# Fitting a minibinder to a helical face of a Streptomyces RidA protein

A phenylalanine on one of the target's helices, with a proline and a leucine nearby, gave this site its character. The target was a RidA family protein from an unclassified Streptomyces, and the binder was a 93-residue minibinder. All structures and changes in binding described here came from computation, not measurement.

Target sequence: MSSSSDVRRISSGGPYEDVIGYSRAVQLPNGLVLVSGCTAADGGGPYDQAIMAFGVAFKALAQAGLGPEHVVRTRMYLTHARDVDEVGRAHKELFDAVRPAASMIIVSGFVDPSMVVEVEVEAFKGDEA

Starting binder: RLPGYRAIIFLLLLSALKDADPEGKEAFRAWRDRQIESFKEAIKRMSPEERREEAEALREAYREALESGEFEGSEEEEEENRRILEEVLEALR

Predicted complex (target, then binder):
Amino acid sequence: MSSSSDVRRISSGGPYEDVIGYSRAVQLPNGLVLVSGCTAADGGGPYDQAIMAFGVAFKALAQAGLGPEHVVRTRMYLTHARDVDEVGRAHKELFDAVRPAASMIIVSGFVDPSMVVEVEVEAFKGDEA
Amino acid sequence: RLPGYRAIIFLLLLSALKDADPEGKEAFRAWRDRQIESFKEAIKRMSPEERREEAEALREAYREALESGEFEGSEEEEEENRRILEEVLEALR
């Protein structure tokens, strides 16, 4: 079989990866990379948390050999509808040249109550012809 | 507030190079350089007071990251981070 069937699992060394059995990112042989939800625990407002959370996702992409230009899908989960403009501003600053498919979704909360935004990305880098 | 948070995120993303695949490092550097150029254009529209505030925020963020070990990498990568920090600080003058 000429195409690889290997799925790469990328770890960031986070404590919960072994506890609940997940990977920071999963890279498929077809060039698709799925990044698990990312948050940032440093406090700060919704803009700061969104920027830093995407930074965590970008670090995982770099381990897979991809960069922000390869992002084709983002999902932003917010605990408060009033934060949409700040999180949207962060997303525009990071992705205005990339223009991925995007969703903003209001959720009831996260495991750490200080977190007000979580993000996840999907990226794609196909074979070069 | 836009320019300050952009500078802070730029510094946080520098640490992503530590464990990155070589193609990933190249892709992040290309994206990073575009962000730096965009930030330099935004700086042209800042007041002197805004530039001072951004420079102080950037120095503080970099100092904190160094103390936390966020910039651990090869000597070449650490020197690159220092060069980029100084380039951005010069643009803020």

Initially, binder Phe28 and Trp31 rested on target Phe58 and Pro68, with Trp31 also reaching Leu94. The binder's Ala20–Asp21 loop lay against target Ala62 and Gly65, and its Glu23 formed a salt bridge with target Lys125. Each candidate was made from, and compared with, the best design so far, called the template.

## The binder's loop and the rim of the site

L2M/A20E ranked far worse than the template. Binder Leu2 had only grazed target Arg89, while Ala20 had sat against target Ala62, and the candidate had no reliable pose. A larger, charged side chain may have fitted poorly at position 20, though neither edit was tested alone.

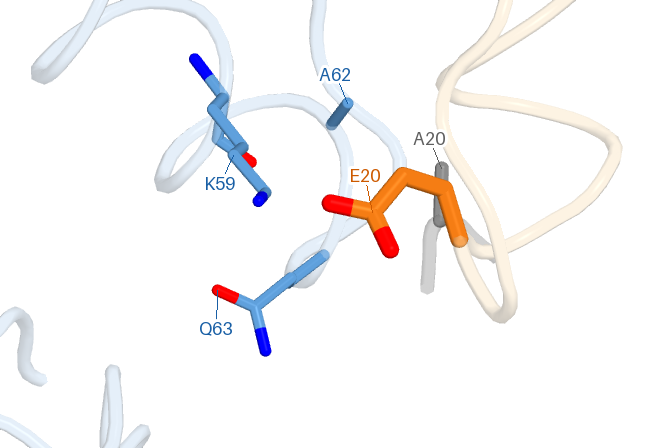
A20E near target Lys59, Ala62 and Gln63, with the old side chain gray, the new one orange and target residues blue. In every panel, a dashed line is a polar contact in that particular model; the description keeps to bonds found in a majority of the models.

A16R/R34K left the ranking about level. The binder's new Arg16 brushed target Lys59, and Lys34 gave up the faint contact Arg34 had made with target Ala97. Both positions seemed peripheral in this pose.

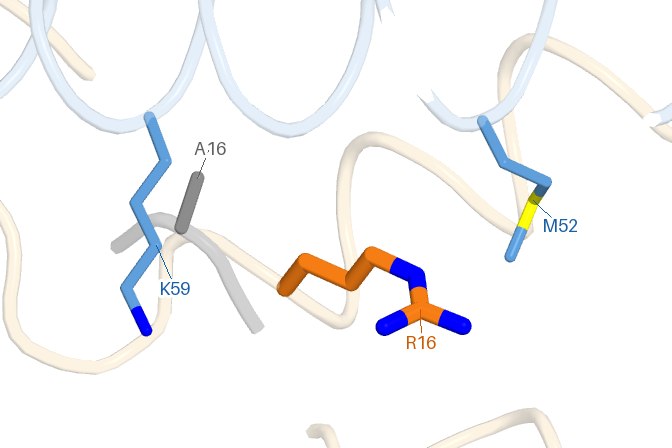
A16R beside target Met52 and Lys59.

E23Y/G24Y underperformed badly in silico. Tyrosine could not reproduce Glu23's salt bridge to target Lys125, and binder Gly24, lying close to target Ala62, Gly65 and Leu66, may have had no room for a ring. No dependable pose emerged to distinguish these explanations.

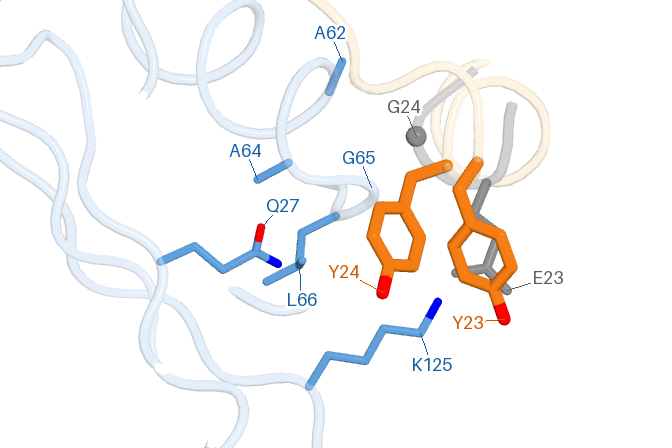
E23Y/G24Y laid onto the earlier pose, near target Ala62, Gly65, Leu66 and Lys125.

With L2W/Y5N, the ranking hardly moved. Binder position 2 traded a glancing contact with target Arg89 for one with Asp48, and position 5 lost its light touch on target Tyr47. Neither had contributed much direct contact.

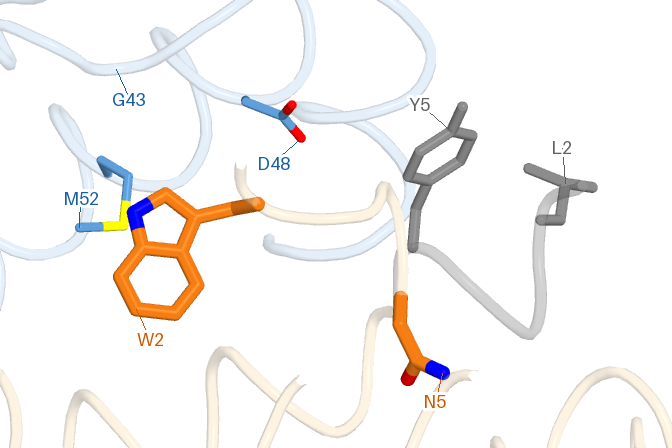
L2W/Y5N near target Gly43, Asp48 and Met52, with the old binder laid onto the new pose.

## The second helix and the hydrophobic patch

F28L ranked worse. The binder's phenylalanine had covered target Phe58 and Pro68, whereas leucine settled against Ala62. The broad aromatic ring probably suited this patch better than a smaller, branched side chain.

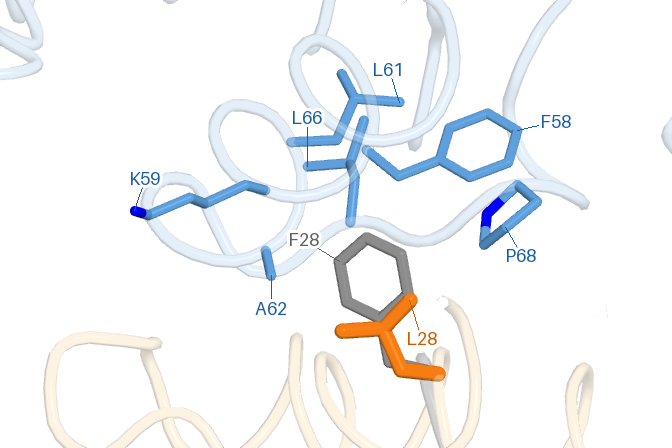
F28L among target Phe58, Ala62 and Pro68.

E23Y/A27N fell far down the ranking. It removed the charge that paired with target Lys125 and put a polar amide where binder Ala27 had skimmed target Leu66, Gly67, Glu69 and His70. The pose became uncertain. Both candidates carrying Tyr23 had now fared badly, which made it suspect without isolating it.

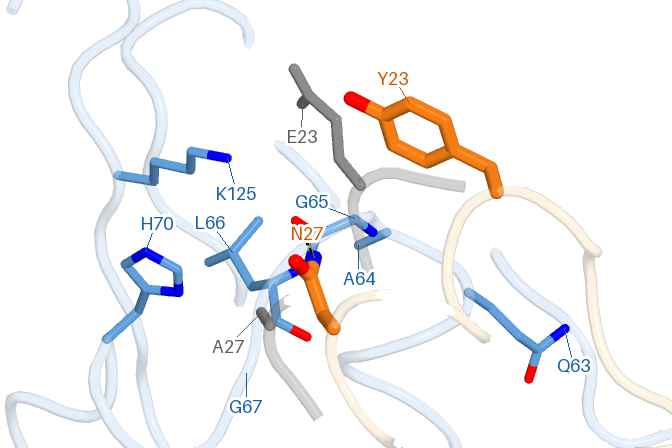
E23Y/A27N near target Leu66, Gly67, His70 and Lys125.

I9L/Q35M outperformed the template in silico. Binder Gln35 had only brushed target Glu93 and Leu94, but Met35 packed against Ile51, a natural partner for a flexible, nonpolar side chain. Position 9 made no steady target contact before or after.

The pose also shifted. Binder Leu14 met target Gly55, the Ala16 backbone hydrogen-bonded to target Lys59, and Ala20 reached target Gln63, while Phe28 left target Pro68. Met35 offered the more visible explanation, but the gain belonged to the pair, and both edits entered the template.

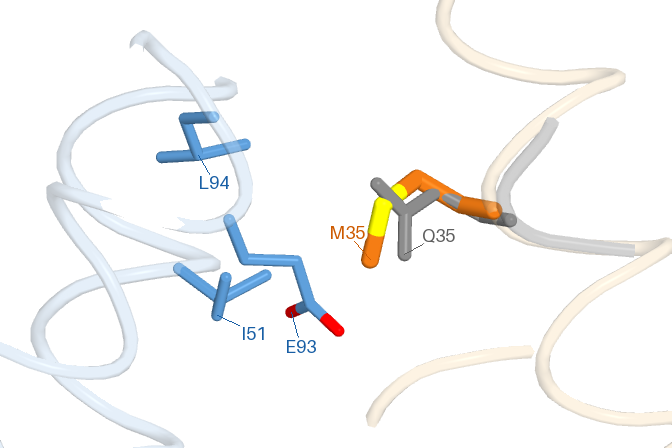
Q35M near target Ile51, Glu93 and Leu94, with the old binder laid onto the new pose.

I8A/W31Y ranked below this new template. Binder Trp31 had spanned target Gly55, Phe58, Pro68 and Leu94, whereas tyrosine kept Pro68 and hydrogen-bonded to the Leu94 backbone. Position 8 had no steady contact in either form. As the binder moved, Phe28 gained packing on target Ala62, Gly67 and Pro68, but the recent contacts of Leu14, Ala16 and Ala20 disappeared. Either edit could have been responsible.

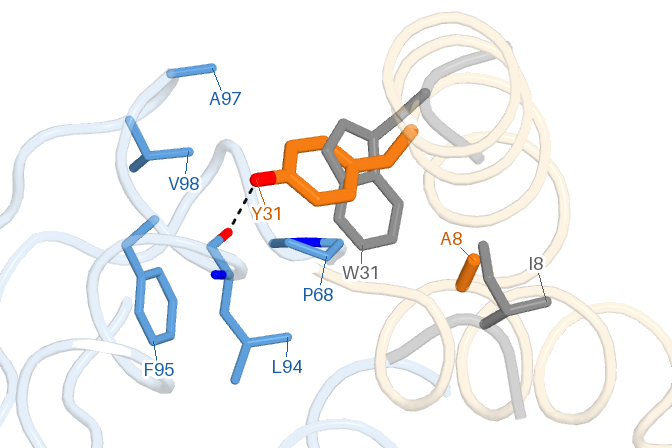
I8A/W31Y with target Pro68, Leu94 and Phe95, the old binder laid onto the new pose.

G24A/W31L ranked far worse. It added a methyl group where binder Gly24 approached target Ala62, Gly65 and Leu66, and exchanged the wide Trp31 ring for leucine. No convincing pose was found, so crowding and lost hydrophobic coverage both remained plausible.

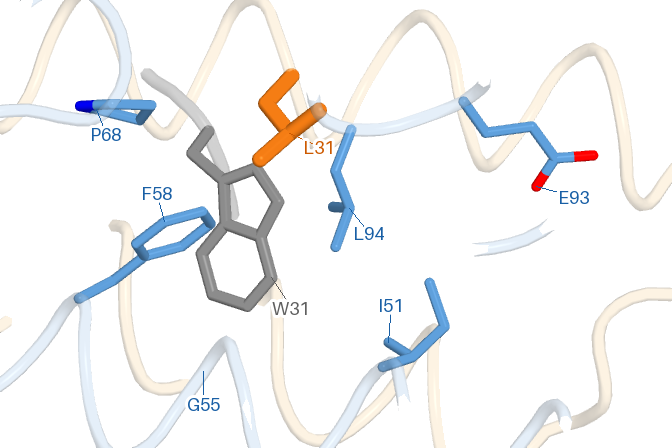
W31L with target Gly55, Phe58, Pro68 and Leu94.

## The loop at the end of the target's helix

D21P ranked better than the template. Binder Asp21 had touched target Gly65 and made a backbone hydrogen bond with Ala62. Proline, lacking a backbone NH, gave up that bond but packed against target Gln63 and Gly65, and binder Glu23 also came to rest on Gly65. The ring may have stiffened the loop in a shape that suited the end of the target's helix. Pro21 was carried forward.

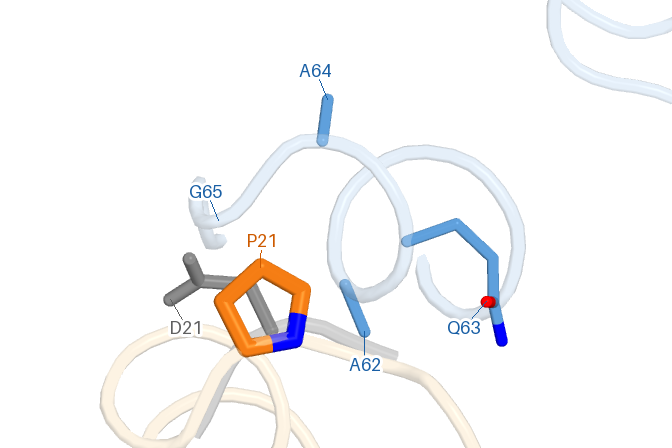
D21P against target Ala62, Gln63, Ala64 and Gly65.

## The Asp48 edge and the positions behind the interface

A42R made no real difference to the ranking. Binder Ala42 had no steady partner, and arginine only just reached target Asp48. Their charges were complementary, but the contact was apparently too marginal to matter.

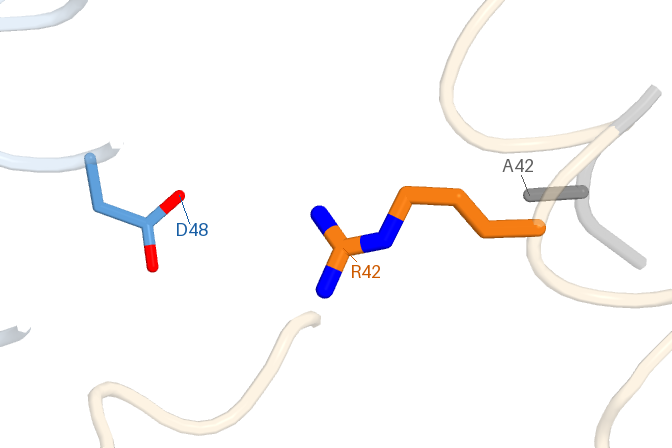
A42R near target Asp48.

Y5E/A42R underperformed in silico. Binder Arg42 now formed a salt bridge with target Asp48, Leu17 packed on target Lys59, and Met35 added target Leu94. Position 5 made no steady contact as either residue. The added contacts did not explain the decline, and since A42R alone had been neutral, suspicion fell on Glu5.

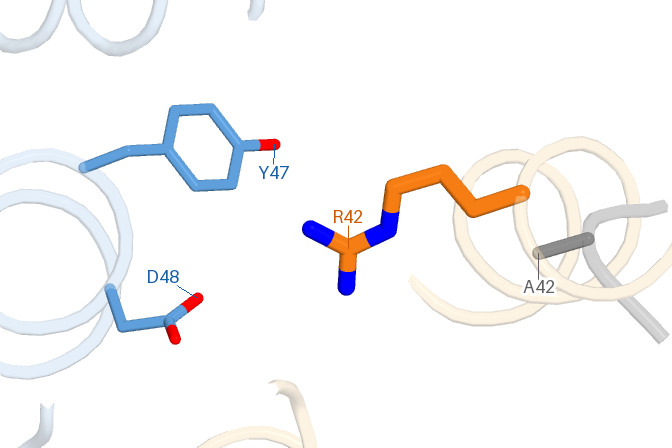
A42R near target Tyr47 and Asp48.

Y5E by itself ranked far worse. Although neither side chain steadily touched the target, the pose shifted: binder Phe10 and Leu14 lost target Val56, and Pro21 lost target Gly65, while Trp31 gained a hydrogen bond to the target's Leu94 backbone. Asparagine had been tolerated here alongside L2W in an earlier template, so the trouble may have been the negative charge, or a reliance on tyrosine specific to the newer pose.

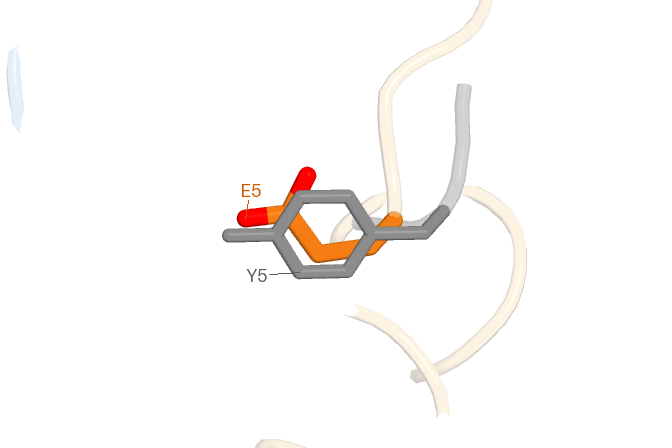
Y5E, with the old binder laid onto the new pose and no target residue close enough to draw.

For I8A, the ranking also dropped steeply. Position 8 had no steady target contact, yet shrinking it moved the binder, taking Phe10 off target Val56 and Leu14 off target Gly55 and Val56. New contacts formed along the second helix, from Trp31, Arg34 and Met35 to the target's Leu94 backbone, Glu69 and Glu93 respectively, but did not compensate. Ile8 probably helped hold the first helix in place.

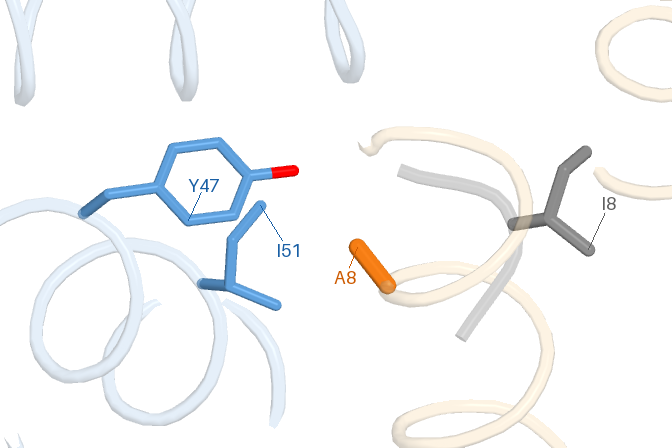
I8A near target Tyr47 and Ile51, with the old binder laid onto the new pose.

## Contacts across the whole face

L2P/P21D ranked worse. In this template, binder Leu2 lay against target Gly44, Asp48 and Met52, with a backbone hydrogen bond to Asp48. Proline kept none of this, although neighbouring Pro3 found target Tyr47. Restoring Asp21 lost the packing on target Gln63, and binder Glu23 left target Gly65. The reversal undid an earlier gain, so the cost of Pro2 itself was unclear.

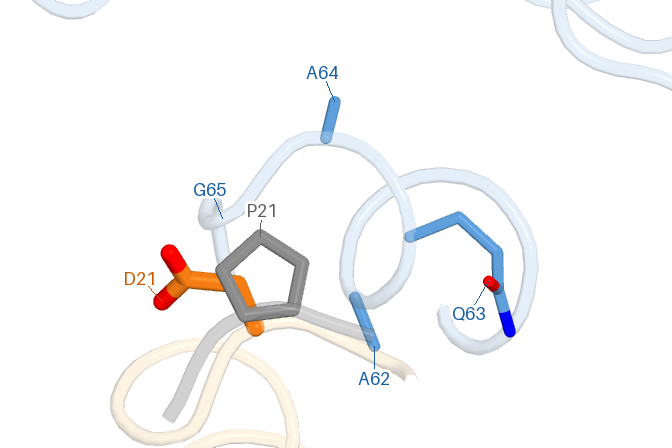
P21D beside target Ala62, Gln63, Ala64 and Gly65.

E54T underperformed the template in silico. This position on the binder's third helix made no steady target contact either way, and binder Gly4 even gained a backbone hydrogen bond to target Asp48. The contacts did not account for the result, though threonine is generally less comfortable in a helix than glutamate.

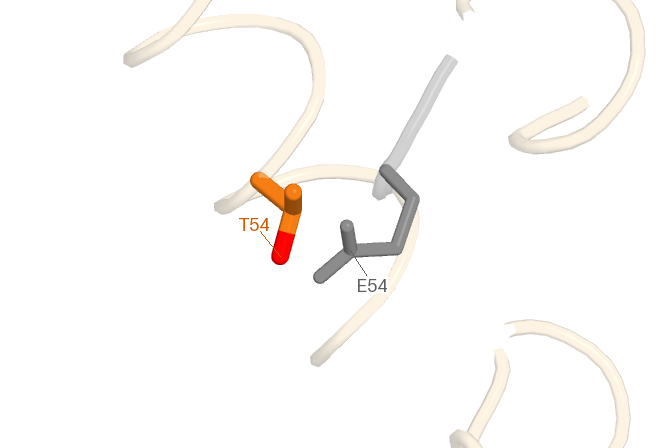
E54T, with no target residue close enough to draw.

I8A/W31Y, now made on the Pro21 template, ranked far worse. Binder Tyr31 kept target Phe58 and Pro68 and hydrogen-bonded to the Leu94 backbone, but lost tryptophan's packing on Gly55 and Leu94. In the shifted pose, binder Phe10 left target Met52 and Val56, and Leu14 left target Gly55. Ala8 still touched nothing steadily, but I8A alone had caused a large drop, so tyrosine could not be assigned the blame.

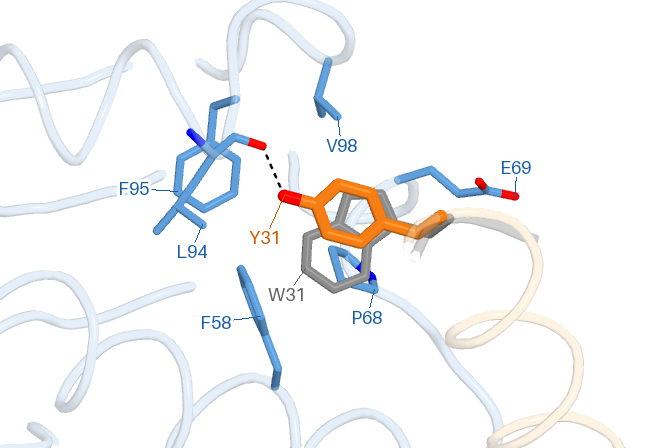
I8A/W31Y with target Phe58, Pro68 and Leu94, the old binder laid onto the new pose.

## What the target wants from a binder

The best design carried I9L/D21P/Q35M. It ranked far better than the start and had a confidently predicted interface.

Final binder: RLPGYRAILFLLLLSALKDAPPEGKEAFRAWRDRMIESFKEAIKRMSPEERREEAEALREAYREALESGEFEGSEEEEEENRRILEEVLEALR

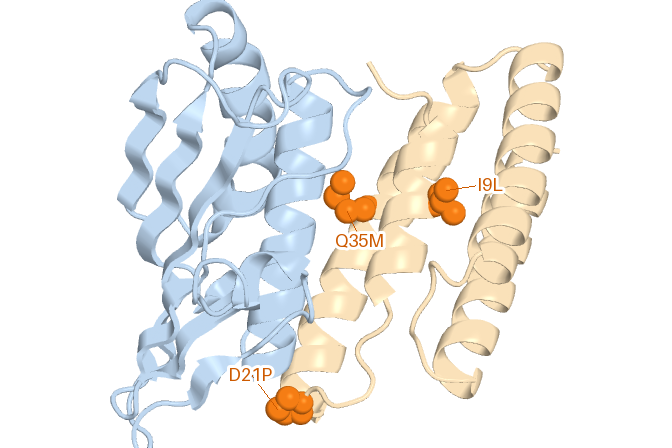
The final complex, with the target pale blue, the binder pale orange and the side chains that differ from the start as orange spheres.

The predictions favored broad, mostly nonpolar coverage of the target's helix. On the binder's second helix, that meant an aromatic Phe28 against target Phe58 and Lys59, a large Trp31 across target Gly55, Phe58, Pro68 and Leu94, and a flexible Met35 on target Ile51. On the first helix, hydrophobic Phe10 covered target Ala40, Met52 and Val56, and Leu14 covered target Gly55, Val56 and Lys59. Binder Leu2 held one end of the site around target Asp48 and Met52, while the compact Ala20 and rigid Pro21 fitted target Gln63 and Gly65 at the other, with Glu23 alongside.

The predictions disfavored leucine at binder position 28, alanine at 8, glutamate at 5 and threonine at 54, the last three despite having no steady target contact. Larger residues at 20, 24 and 27, tyrosine at 23, proline at 2 and smaller residues at 31 also appeared in poorer candidates, though only in paired edits. Extra salt bridges and hydrogen bonds did not make up for lost packing on target Gly55 and Val56.